Variants of a minibinder against a DUF3168 domain-containing protein

The target is a DUF3168 domain-containing protein from Sphingomonadaceae.

Target sequence: MTFEEDLRARVIAAPLAAQLAHWEGAPTVHWDDRPEGAGLPAIIFTVIDDAPDYDHDGRDNLIITQVQADTLAPHPALARSISDALGQLLEGAAEVNGRRFVQGLIELARTIPVVGVAGARSVYGRTLRLSIYHKE

Starting binder: SDEEWEELLQRAYKLFKKFRDDAGVNLSEAPDEDDEEEENLSNDERVIRHLRRMKRFVKKFSAKAPEVSEEEKEDIIEMIDKLIRMIKQ

All structures and binding outcomes here are predicted, not measured.

Binder H50, in helix 2, lies against target I64, L105, S131 and Y133 and hydrogen-bonds to E107, S131 and Y133. Does H50F damage the interface?

Yes, predicted binding suffers. Phenylalanine fills much the same site but makes none of those hydrogen bonds, and binder R53 loses its salt bridge to target E107. The site seems to need a polar ring.

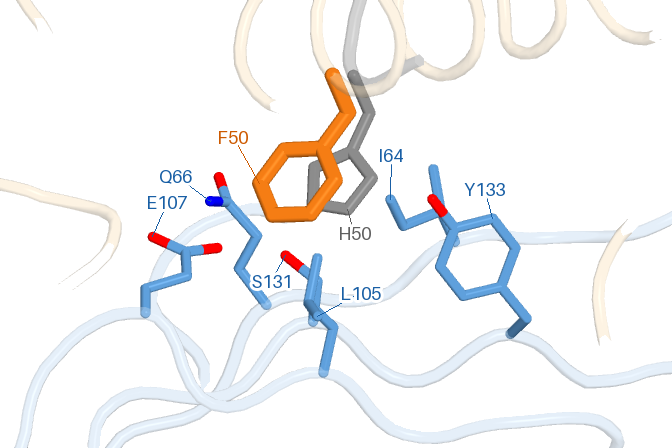
H50F near target E107, S131 and Y133, with the old side chain gray, the new one orange and target residues blue. In every panel, a dashed line is a polar contact in that particular model; the text follows the consensus of the predictions, so the two can differ.

Is the binder improved by D44N, at a helix 2 aspartate that hydrogen-bonds to the backbone of target R59?

It appears not; the prediction is about the same. Asparagine only grazes target D57, G58 and R59, so the lost bond probably matters little. The starting design remains the incumbent.

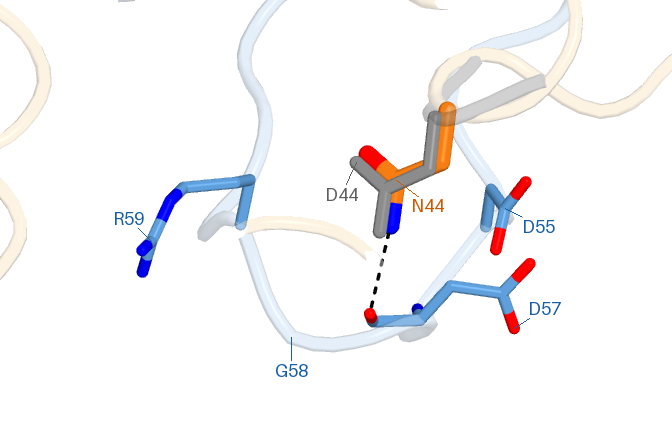
D44N beside target D57, G58 and R59.

In binder helix 1, L9 rests on target Q103 and Y133, and F16 on target L105. Is the interaction likely to be reinforced by L9M+F16N?

No, it is predicted to be badly undermined, and no reliable complex emerges. Taking hydrophobic cover from target L105 is a plausible cause, but the two edits cannot be separated.

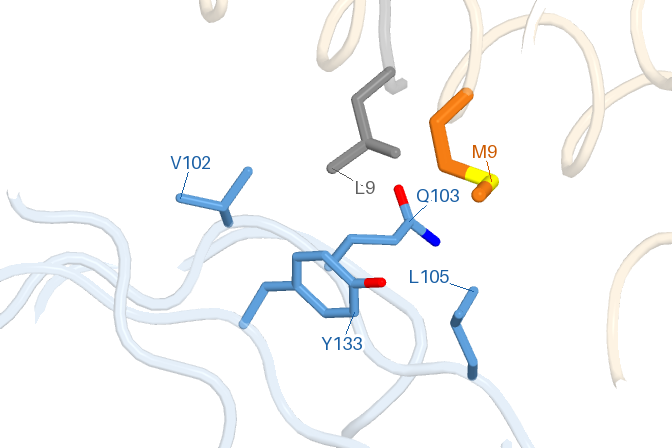
L9M beside target Q103 and Y133.

Binder R20 forms a salt bridge with target E91, while binder R46 pairs with target D49 and touches A51. How does predicted affinity change with R20N+R46N?

It falls. Both salt bridges vanish, the short asparagines hardly reach the target, and binder N26 loses its bond to target A109. Either charge pair, or both, may account for the drop.

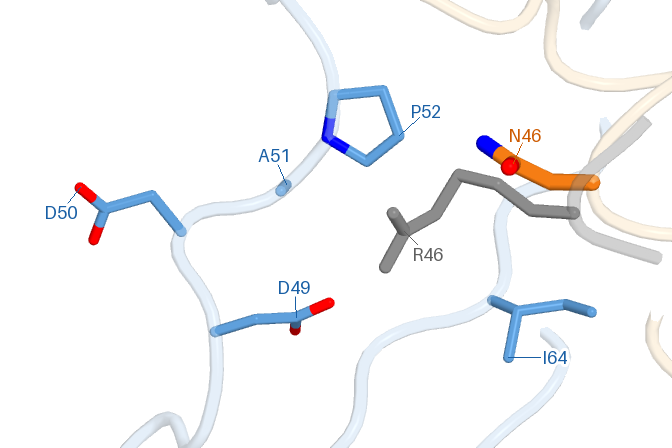
R46N near target D49, A51 and P52.

What is the verdict on N26V, at a binder loop residue that leans on target L108 and hydrogen-bonds to the backbone of A109?

Unfavorable: weaker binding is expected. Valine still meets target L108, but its side chain cannot hydrogen-bond, which suggests that the link to A109 helps anchor the loop.

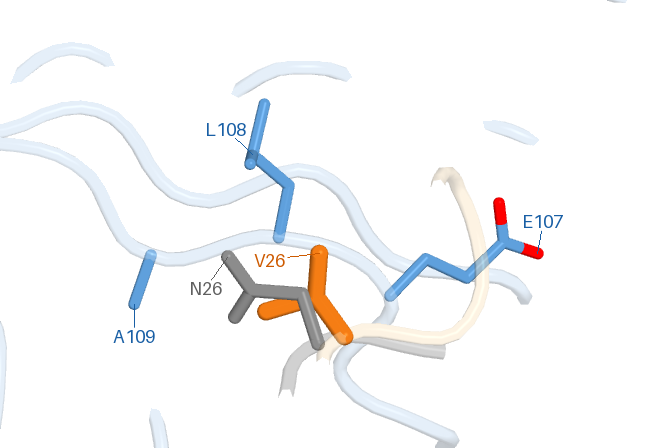
N26V beside target L108 and A109.

Binder L51, in helix 2, only brushes target Y133. Does L51D harm the interface?

Yes, modelled binding suffers severely, and the binder cannot be placed with confidence. So slight a contact does not explain this. The leucine may support the binder's own core, where a charge would be costly.

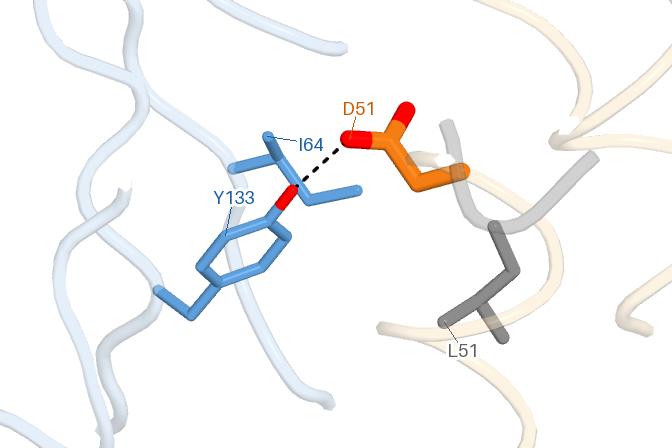
L51D near target I64 and Y133.

Binder V47 sits against target I64 and Y133. Does V47L make a better design?

Apparently not; predicted binding hardly changes, and the incumbent stays. Leucine meets the same residues, so this hydrophobic patch seems to accept extra bulk without rewarding it.

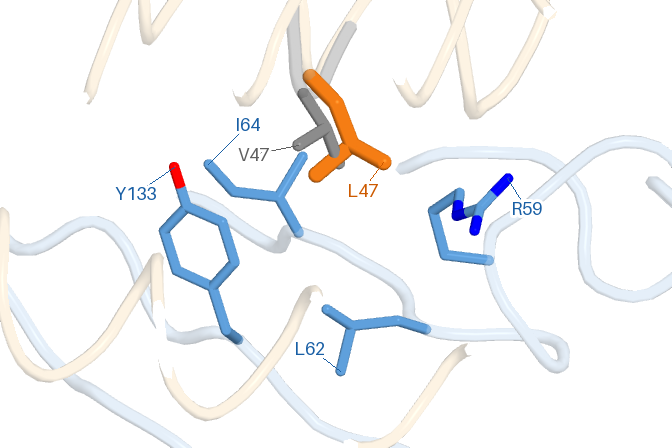
V47L beside target I64 and Y133.

Is the interaction likely to be strengthened by R53K, where the helix 2 arginine forms a salt bridge with target E107?

Yes, it is predicted to be stronger, and this design becomes the incumbent. Lysine makes the same salt bridge, so the contacts leave the gain unexplained.

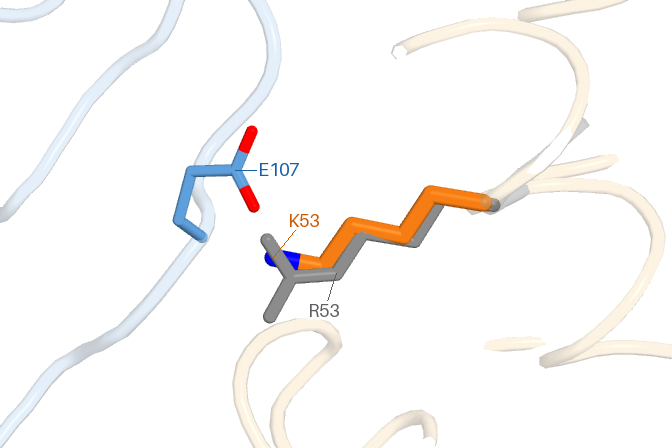
R53K beside target E107.

Binder D2 pairs with target R59 and K135 but lies against the like-charged D60. Binder L27, in the loop, rests on target L105 and E107 and bonds backbone to backbone with E107. What happens to predicted affinity with D2K+L27Y?

It falls sharply. Lysine trades the salt bridges for a hydrogen bond to target N61. Tyrosine keeps leucine's contacts, but binder N26 loses its bond to target A109, and binder H50 its bonds to target E107 and S131. Charge reversal, a crowded loop or both could be responsible.

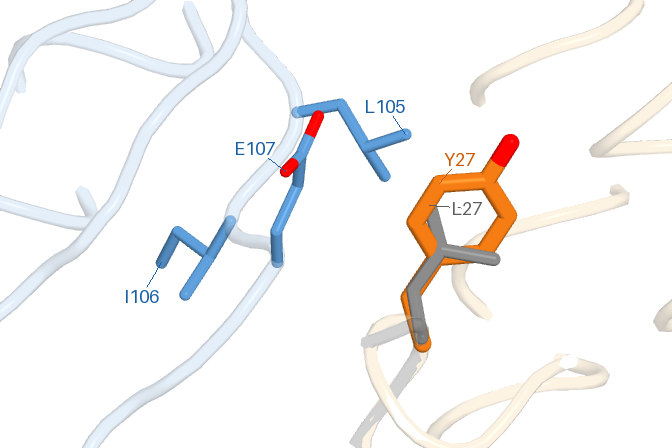
L27Y beside target L105, I106 and E107.

How does R46F fare, replacing the helix 2 arginine that pairs with target D49 and touches A51?

Very unfavorably: much weaker binding is predicted. Phenylalanine settles on target A51 and P52 but offers D49 no partner, and binder F16 leaves target L105. Together with the earlier design containing R46N, this suggests that the positive charge matters.

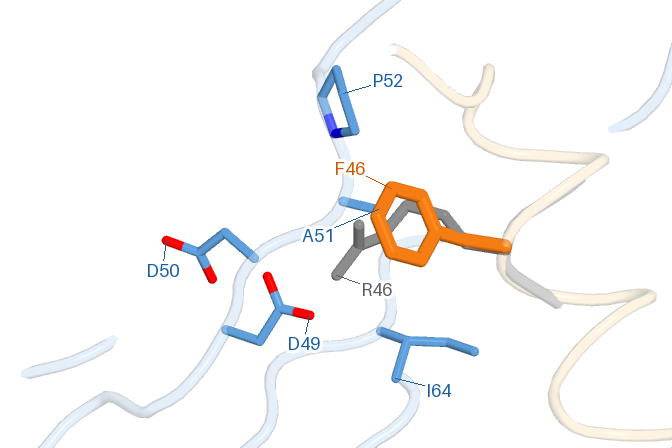
R46F near target D49, A51 and P52.

Binder E6 forms salt bridges with target R100 and K135 and touches V102, while binder L27 lies along target L105 and E107. Does E6Q+L27K damage the interface?

Yes, computed binding suffers greatly. Glutamine keeps only target V102, and lysine still touches E107 but loses the backbone bond and L105. Binder F16, K17 and R20 lose contacts too. Lost charge pairing and a looser loop may both contribute.

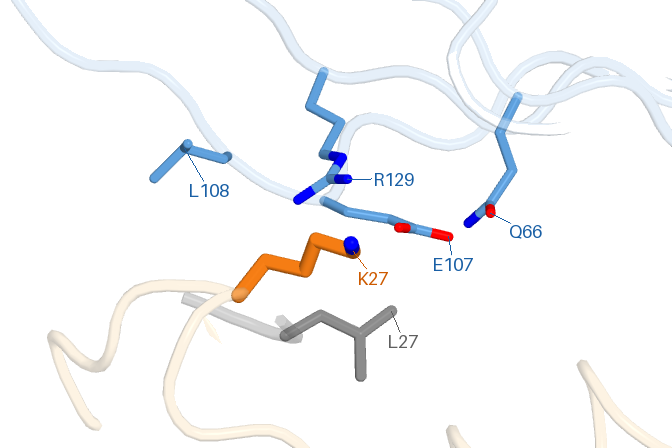
L27K near target E107, L108 and R129, with the old binder laid onto the new pose.

Binder Y13 hydrogen-bonds to target E91 and lies against E91, Q103 and L105, the last of which binder F16 also covers. Is the binder improved by Y13R+F16G?

It appears not; the prediction is far worse, with no dependable bound arrangement. Removing both rings probably uncovers target L105, and glycine may weaken helix 1, though neither edit is tested alone.

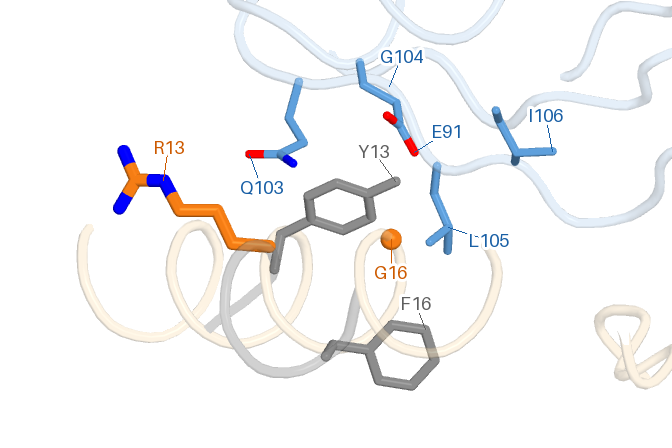
Y13R+F16G near target E91, Q103 and L105.

In the incumbent's helix 1, W5 touches target L62, and K17 lies against target E91 in a salt bridge. Is the interaction likely to be reinforced by W5F+K17I?

Yes, it is predicted to be reinforced, and both edits join the incumbent. Phenylalanine meets target R59 and L62, isoleucine meets E91 and L105, and binder Y13 moves its hydrogen bond from target E91 to Y133. Added hydrophobic contact may outweigh the lost salt bridge, but neither edit can take sole credit.

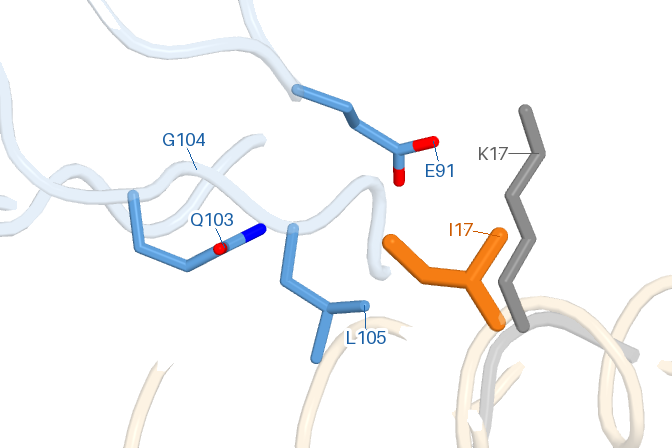
K17I beside target E91 and L105.

Binder N43, in helix 2, touches target A51, hydrogen-bonds to the backbones of L62 and I64, and bonds through its own backbone to D55. How does predicted affinity respond to N43D?

It falls. Aspartate loses these bonds and only skims the surface. Its side chain cannot donate hydrogen bonds as the amide does, and target D55 may repel it.

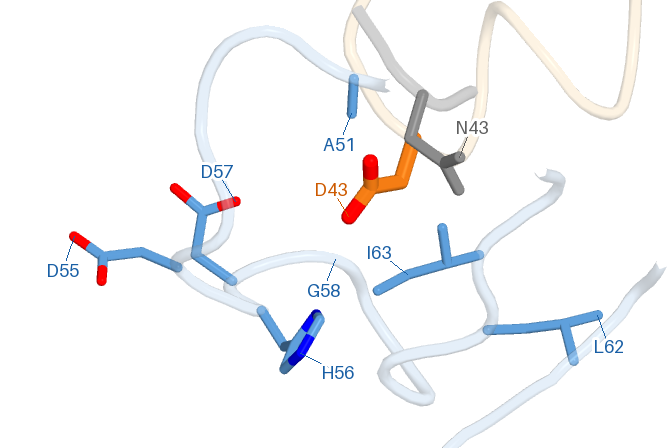
N43D near target A51, D55 and L62.

What is the verdict on S28A, at a loop serine whose backbone bonds to that of target E107?

Indifferent: no real change is predicted, and the edit is not kept. Alanine preserves the bond and adds contact with target L108, so the backbone seems to do the work here.

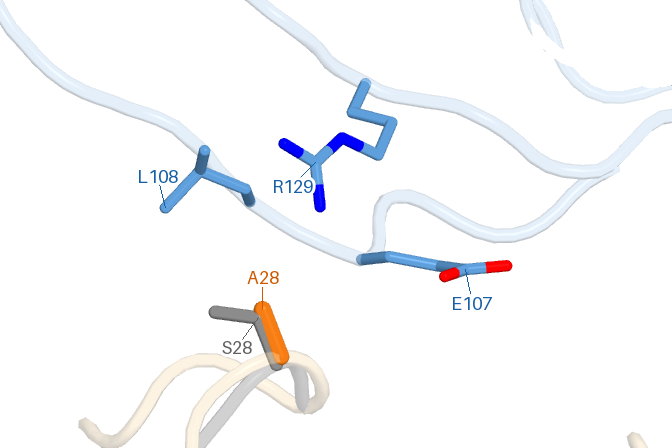
S28A beside target E107 and L108.

Binder Y13 now rests on target Q103, L105 and Y133 and hydrogen-bonds to Y133. Does Y13M hurt the interface?

No, it is predicted to benefit binding, and this design becomes the incumbent. Methionine meets the same residues without the hydrogen bond, while binder L27, H50 and K53 gain contacts with target L105, Y133 and E107, respectively. A flexible nonpolar side chain may let the surfaces fit more closely.

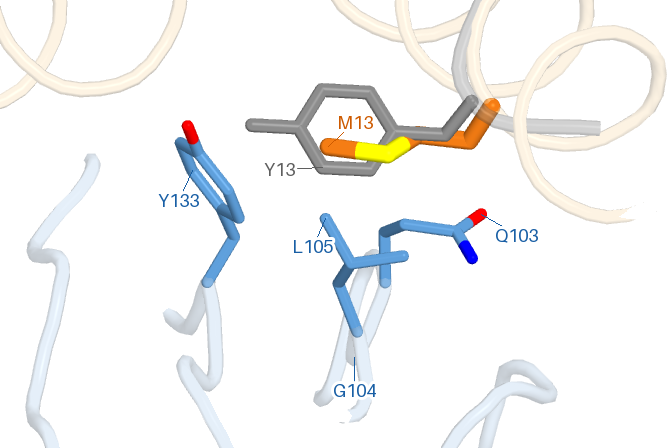
Y13M beside target Q103, L105 and Y133.

The best design overall carries W5F+Y13M+K17I+R53K. It ranks far above the start, with a confidently predicted interface.

Final binder: SDEEFEELLQRAMKLFIKFRDDAGVNLSEAPDEDDEEEENLSNDERVIRHLRKMKRFVKKFSAKAPEVSEEEKEDIIEMIDKLIRMIKQ

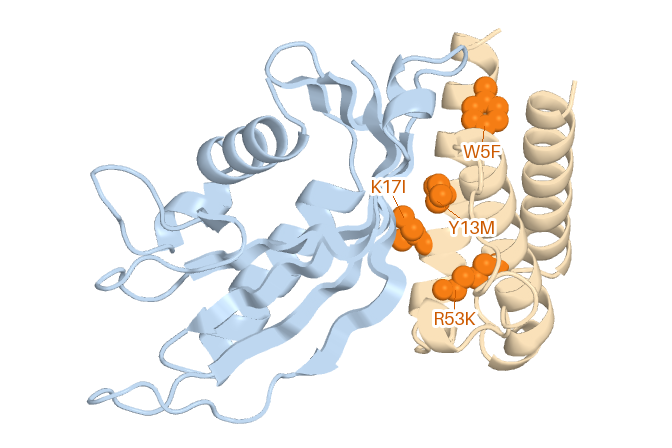
The final complex, with the target pale blue, the binder pale orange and the side chains that differ from the start as orange spheres.

The predictions favor a binder that covers target L62, L105 and Y133 with nonpolar side chains, here F5, L9, M13, F16, I17, L27, V47 and M54. Around these they favor matching charges: binder D2 and E6 facing target K135, with E6 also reaching R100, and binder R20, R46 and K53 facing target E91, D49 and E107, respectively. Hydrogen-bonding side chains suit binder N26, N43 and H50, while the loop backbone at positions 27 and 28 pairs with target E107.

Conservative edits at binder positions 28, 44 and 47 appear tolerated. The predictions disfavor removing the hydrogen bonds at 26 or 50, placing aspartate at 43 or 51, and losing the positive charge at 46. Designs that lose the acids at 2 or 6, the ring at 16 or the leucine at 27 also fare poorly, though that evidence comes only from paired edits.